Q: The target is a DUF2384 domain-containing protein from a Gemmatimonadota bacterium: MDNSSIPNGKHMKHSKPGSGSEVYPLLVREGAVAAVRSGLAFSALDDVAGAAGVGRLALARVIGLPSTTLARRRKAGSLSSEESDRLVRVARLVSMVHEMMGGNEVAARRWLRDSHELLEGESPLERASTEVGGREVEQIIGRLAHGVFS

The starting binder is: LIEMLEDLVKAIEEKGNTEKANQAKKQLKGVKEAKKKKAKTKEEFIKIFKEANGEATEEQAQIMADLYMAVYQ

Backbone model:
Amino acid sequence: MDNSSIPNGKHMKHSKPGSGSEVYPLLVREGAVAAVRSGLAFSALDDVAGAAGVGRLALARVIGLPSTTLARRRKAGSLSSEESDRLVRVARLVSMVHEMMGGNEVAARRWLRDSHELLEGESPLERASTEVGGREVEQIIGRLAHGVFS
Amino acid sequence: LIEMLEDLVKAIEEKGNTEKANQAKKQLKGVKEAKKKKAKTKEEFIKIFKEANGEATEEQAQIMADLYMAVYQ
Repeated sequence: MDNSSIPNGKHMKHSKPGSGSEVYPLLVREGAVAAVRSGLAFSALDDVAGAAGVGRLALARVIGLPSTTLARRRKAGSLSSEESDRLVRVARLVSMVHEMMGGNEVAARRWLRDSHELLEGESPLERASTEVGGREVEQIIGRLAHGVFS
Repeated sequence: LIEMLEDLVKAIEEKGNTEKANQAKKQLKGVKEAKKKKAKTKEEFIKIFKEANGEATEEQAQIMADLYMAVYQ
């Protein structure tokens, strides 16, 4: 079983998510608080971006990582602590959408990018650029799941 | 709200979970009926929604009413 024989640029810490619903649980595994405080590996940005169906630059904007800083973070191999904390919050939202969609990755990625009336015409990812907007999206996901199923 | 529920139904159907897709379809039916009848208050919505979806719990009806009012009123 190939555990991805890794390009030498940066070895993933052995936890590349296999599905979008797993992107958050894998980030918050054992040692996650210390990892966030030290700065998550830069590859975590790409993992979350992939699960969200957006490019690196688009997700960087959501977590407040300016394009002028992005190249430095990539060369350094890690995000700042504040960027890491925001990334974990966005990852949670992303995983919740994948779970709501029953693991349908295409549908989850579309829902994350599309405009919604409940979000005043913004996408969930646009809304998540603030902490309060991200909580709003999480509340809507919870209400939809609870109201529709069960 | 209707488009969002339609997308949810389609996503679940594509994954083969017929039972959850049918649950979502019943909720969608109730919301569509309330919109068709132009419900203006939560009380109106809940009456119409529960008539169209007799299996809905009171809690589900309250949640869907809140979402409906947020989008359409």

A: All structures and binding effects here are computed, not measured.

Q: Binder E3, in helix 1, has no steady contact; A24, in helix 2, grazes target V148 and F149. How does E3S+A24R rank against the start?

A: The start is predicted to bind more strongly and remains the incumbent. R24 hydrogen-bonds to target L144's backbone, but binder L8 and I12 lose F149, suggesting arginine crowds a hydrophobic patch.

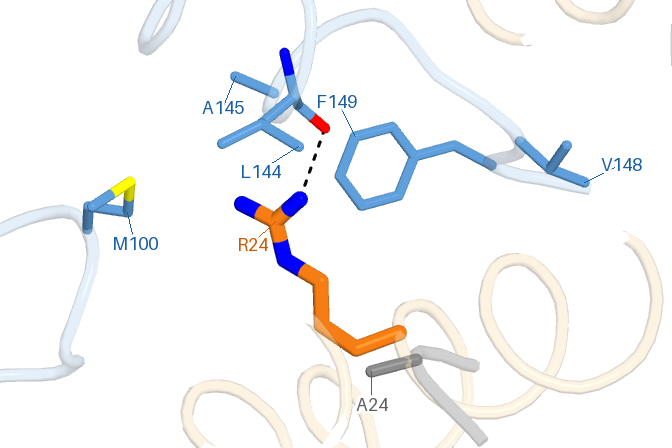
A24R near target L144, V148 and F149, with the old side chain gray, the new orange and the target blue. Throughout, dashed lines are the polar contacts of just the one model drawn; the discussion ignores those that don't recur across predictions.

Q: Binder M4 rests against target W111, H116, L118 and L144; E59, in helix 4, hydrogen-bonds to target H146. Is binding lower or higher after M4W+E59H?

A: Lower, as modelled. W4 adds target I140 and a hydrogen bond to H116, but H59 loses its partner and binder L67 leaves target L118. Tryptophan's bulk may displace neighbors.

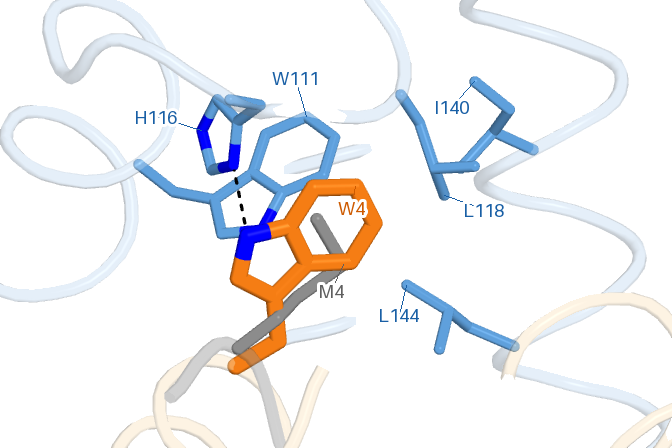
M4W among target W111, H116, L118, I140 and L144.

Q: In helix 1, L8 touches target M100, M101, V148 and F149; I12 touches M101 and F149; K15 touches G103 and N104. Gain, loss or no real change from L8M+I12Q+K15E?

A: A predicted gain, making this the incumbent. M8 and E15 keep the same partners, while Q12 trades target M101 for a hydrogen bond to M100's backbone. That bond or methionine's flexibility may help, but neither is isolated.

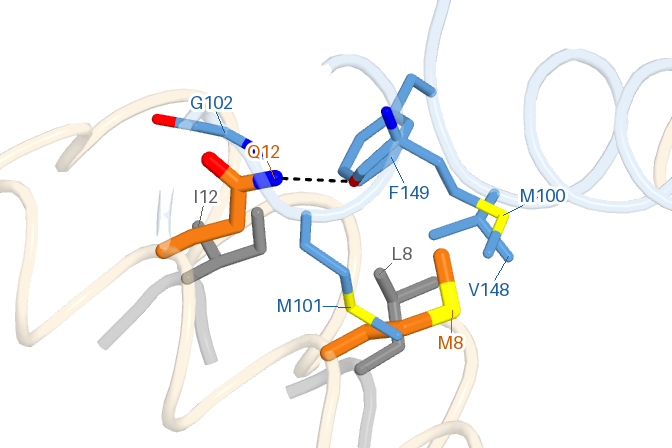
L8M+I12Q beside target M100, M101, V148 and F149.

Q: Binder loop residue N17 and helix 4's Q60 hydrogen-bond to the target backbone at G102 and G147, respectively; I63 touches target R143, H146 and G147. Would N17D+Q60L+I63V outcompete the incumbent?

A: No, it is predicted to lose badly. Both bonds disappear, and V63 reaches only target R143. Aspartate and leucine lack the amide that can donate to backbone carbonyls, which probably contributes.

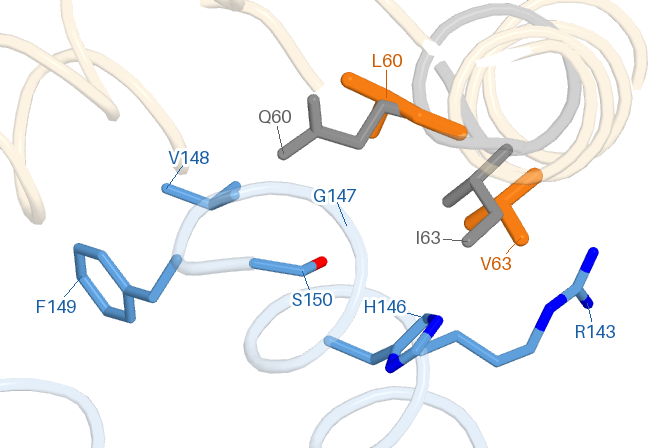
Q60L+I63V near target R143, H146 and G147.

Q: Binder E15 lies against target G103 and N104, and helix 4's M64 against G147. What would E15L+M64N do?

A: Predicted binding weakens sharply. L15 touches target G102 and N104, and N64 hydrogen-bonds to G147's backbone, while binder Q60 loses its bond there. A nonpolar cover may suit that glycine better.

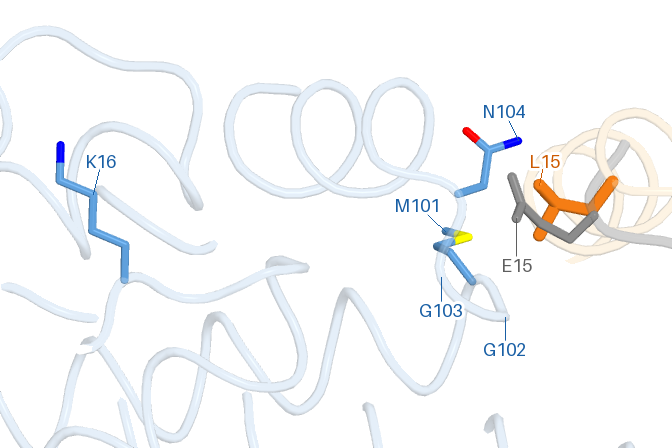
E15L near target G102, G103 and N104.

Q: Binder M8 sits among target M100, M101, V148 and F149, with I63 against R143, H146 and G147. Is M8E+I63F likely to be harmful?

A: Yes, severely, by prediction. No reliable binding arrangement emerges, so contacts cannot explain it. Burying a charge among hydrophobic residues is generally costly, and phenylalanine may not fit.

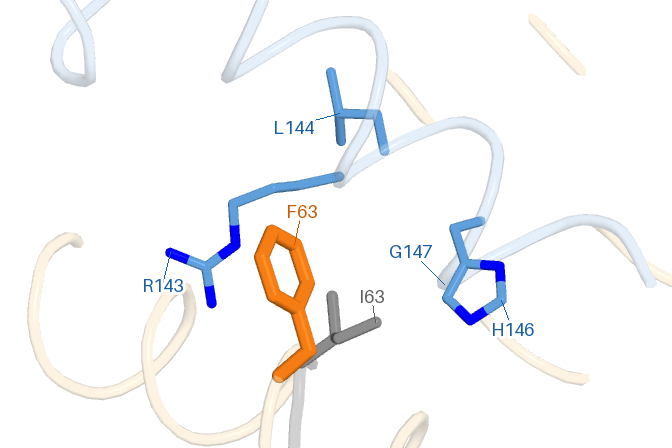
I63F overlaid on the incumbent's pose near target R143, H146 and G147.

Q: Binder L5 grazes target V148; A11 touches M101 and N104, hydrogen-bonding to the latter through backbone; M64 covers G147. How does L5E+A11L+M64G rank?

A: The incumbent is predicted to be far stronger, and the variant cannot be placed with confidence. Leucine may crowd the target's loop, and glycine may destabilize helix 4.

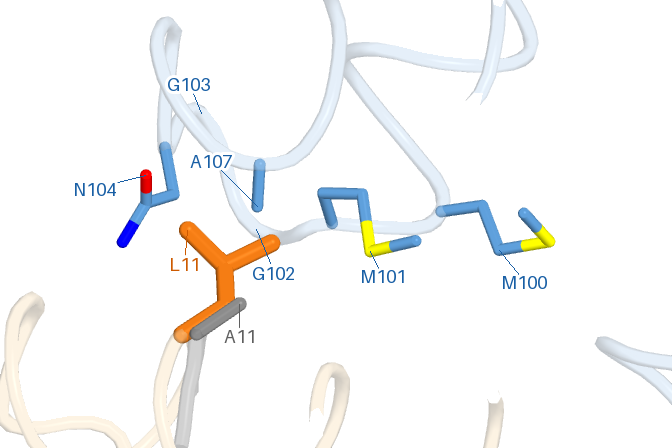
A11L overlaid on the incumbent's pose near target M101, N104 and A107.

Q: Binder E15 meets target G103 and N104; Q62, in helix 4, has no lasting contact. Lower or higher after E15M+Q62E?

A: Essentially the same in the predictions, so the incumbent stays. M15 keeps both partners and E62 finds none. Position 15 apparently needs no charge.

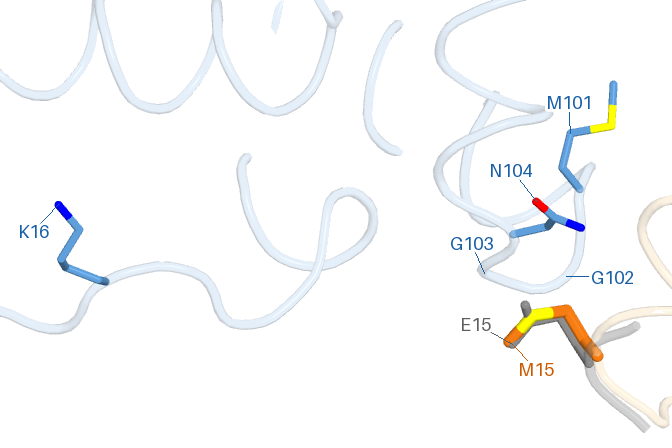
E15M beside target G103 and N104.

Q: Binder D7, in helix 1, has no steady partner, and M64 covers target G147. Gain or loss from D7M+M64L?

A: A computed gain, and both swaps carry forward. M7 reaches target M101, R110 and W111, while L64 only brushes G147 and V148. Methionine's new hydrophobic contact is the likeliest reason, though the swaps come together.

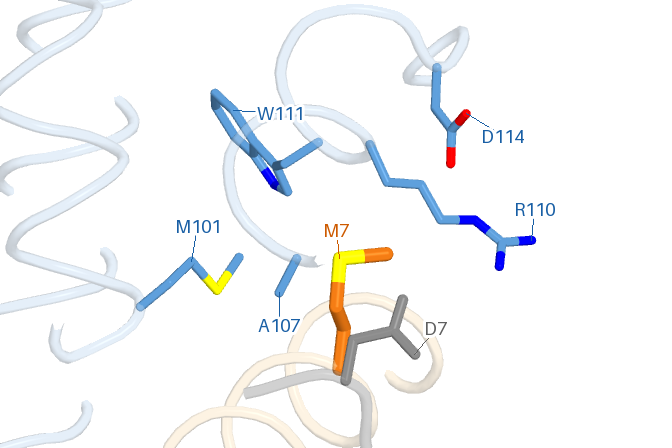
D7M near target M101, R110 and W111.

Q: Binder M4 now touches target H116, L118 and L144; Q12 touches F149 and hydrogen-bonds to M100's backbone. Would M4T+Q12V outcompete the incumbent?

A: Plausibly yes, by prediction, so it takes over. T4 hydrogen-bonds to target W111 and touches L144; V12 keeps F149, so Q12's bond seems dispensable. Threonine may suit a spot offering both a polar partner and nonpolar surface.

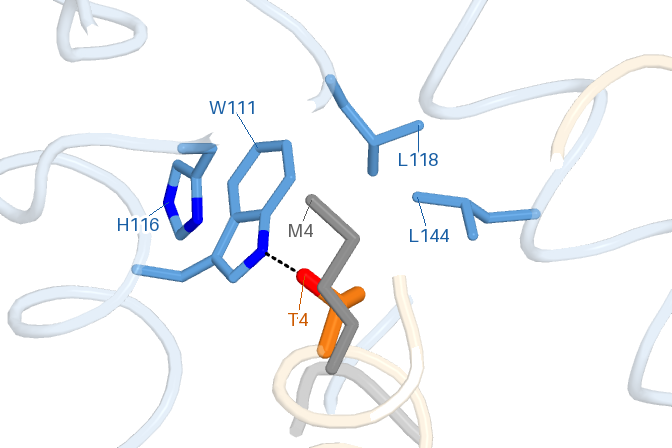
M4T near target W111 and L144.

Q: Binder L5 brushes target L144 and V148; M8 contacts M100, M101, L144, V148 and F149. What happens with L5A+M8A?

A: Binding is expected to weaken. A5 touches target L144, but A8 retains only F149. Other binder residues gain contacts, yet probably cannot replace methionine's reach.

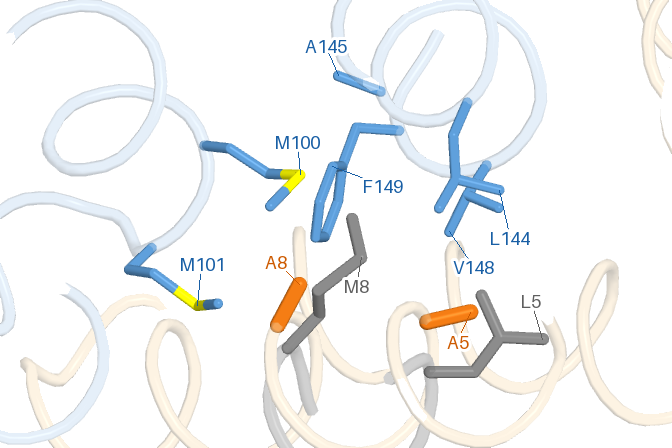
L5A+M8A near target M100, M101, L144, V148 and F149.

Q: Binder E3 lacks a steady partner, and L5 skims target L144 and V148. Is E3I+L5F harmful?

A: Likely so, as modelled. I3 finds no partner, F5 sits more firmly against both target residues, and binder I63 loses target G147. The contacts offer no clear explanation.

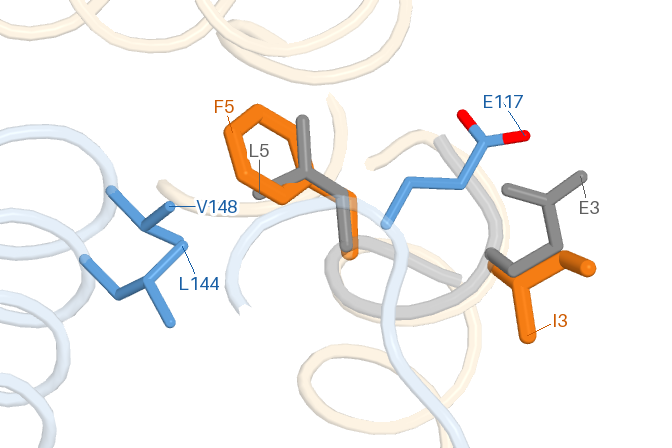
E3I+L5F with target E117, L144 and V148.

Q: Binder A11 nestles against target M101 and N104, and L64 against G147. How does A11Q+L64A rank?

A: The incumbent is predicted to bind far more strongly. Q11 hydrogen-bonds to target N104, but binder E14 loses its bond there, M8 leaves target M101, and A64 loses contact. Glutamine may wedge the surfaces apart.

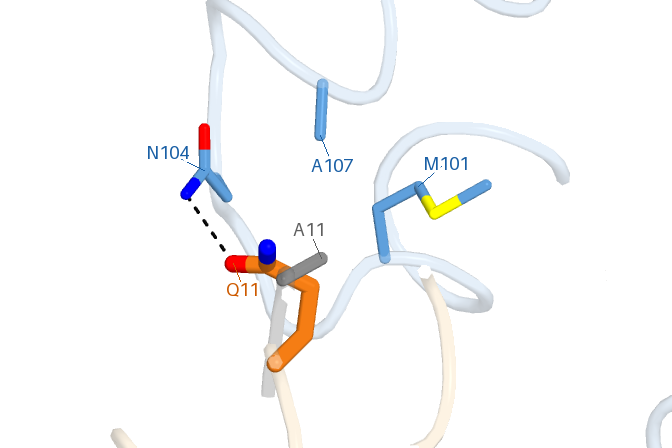
A11Q beside target M101, N104 and A107.

Q: Binder A11 and its helix neighbor E14 both hydrogen-bond to target N104. Lower or higher after A11Q+E14R?

A: Much lower, as computed. Both shift to target G102, R14 bonding to its backbone. Binder E3 gains a salt bridge to target R110, but M7 loses R110 and M8 loses M101, again suggesting crowding at position 11.

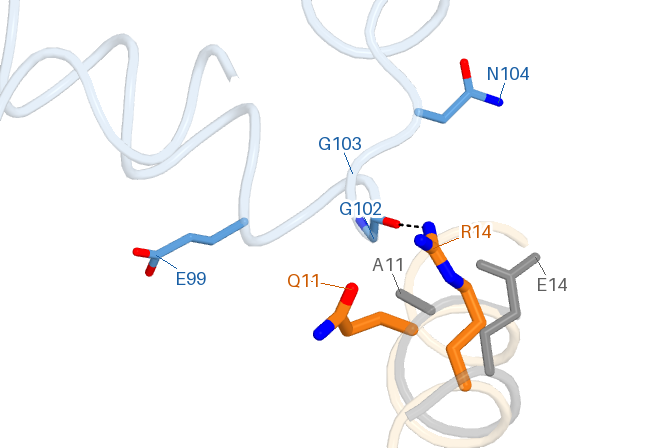
A11Q+E14R near target G102 and N104, with the incumbent overlaid on the variant's pose.

Q: Binder E15 touches target G103 and N104, and E59 hydrogen-bonds to H146. Gain or loss from E15L+E59D?

A: No real predicted change; the incumbent stays. L15 adds target G102, while the shorter D59 only grazes H146. This tolerance suggests M64N drove the earlier E15L+M64N loss.

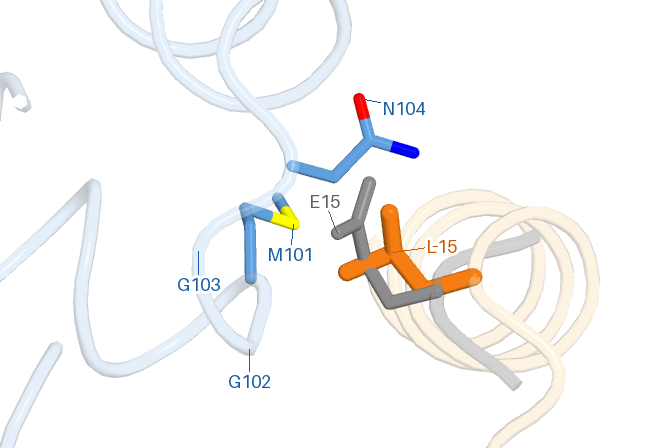
E15L beside target G102, G103 and N104.

Q: Binder M7 contacts target M101, R110 and W111, and A11 contacts M101 and N104. Would M7V+A11L outcompete the incumbent?

A: No, it is predicted to lose heavily, with no dependable docking. Valine may be too short and leucine too bulky.

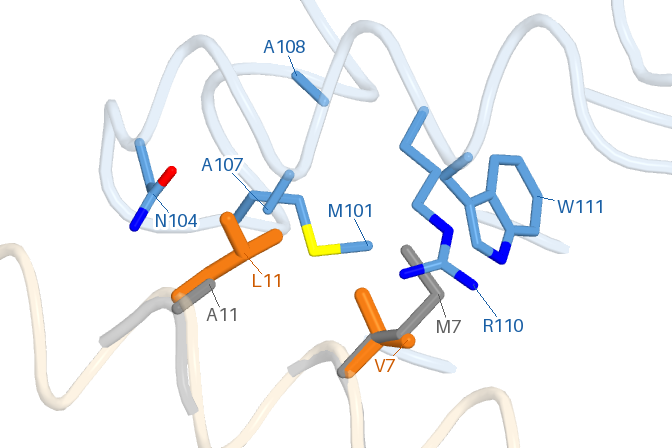
M7V+A11L overlaid on the incumbent's pose near target M101, N104, R110 and W111.

Q: Binder Q60 touches target G147 and hydrogen-bonds to H146's backbone; I63 touches R143, H146 and G147. What would Q60H+I63T do?

A: Modelled binding weakens. H60 bonds to target S150's backbone instead, and binder Q27 loses its bond to target G147. T63 keeps its partners, but may cover them less well than the more hydrophobic isoleucine.

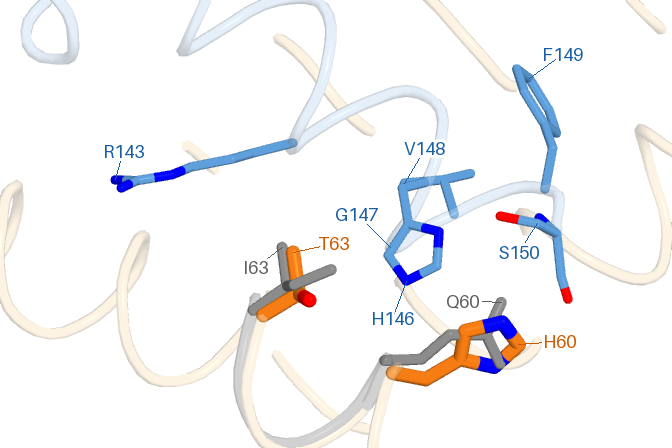
Q60H+I63T near target R143, H146, G147 and S150.

Q: Which design is best overall?

A: The one carrying M4T+D7M+L8M+I12V+K15E+M64L, predicted to bind far better than the start: LIETLEMMVKAVEEEGNTEKANQAKKQLKGVKEAKKKKAKTKEEFIKIFKEANGEATEEQAQILADLYMAVYQ

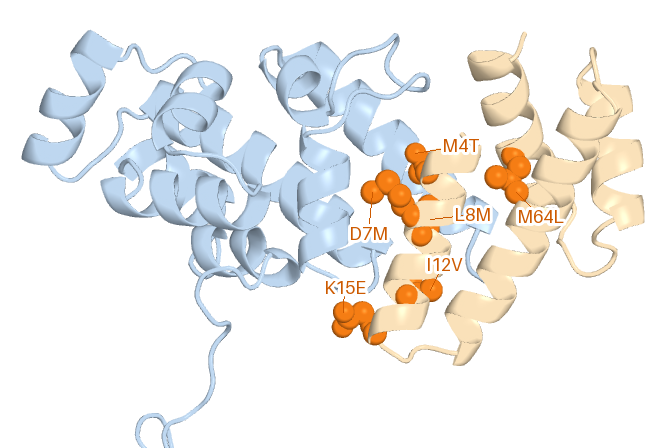
The final complex, target pale blue and binder pale orange, with changed side chains as orange spheres.

Q: What does this target want from a binder?

A: The predictions favor long, flexible hydrophobic side chains at binder positions 7 and 8, spanning target M100, M101, W111 and F149. Alongside them, T4 suits target W111, and little A11 fits against target N104, which binder E14 hydrogen-bonds. Around target R143 to G147, they favor nonpolar I63, L64 and L67, with binder Q27 and Q60 bonding to the target backbone. Binder position 15 is tolerant.

Avoid enlarging binder position 11, shrinking or charging 8, putting small or polar residues at 64, and replacing I63. These are inferences from combined swaps, but they suggest that an added hydrogen bond seldom pays for disturbed packing.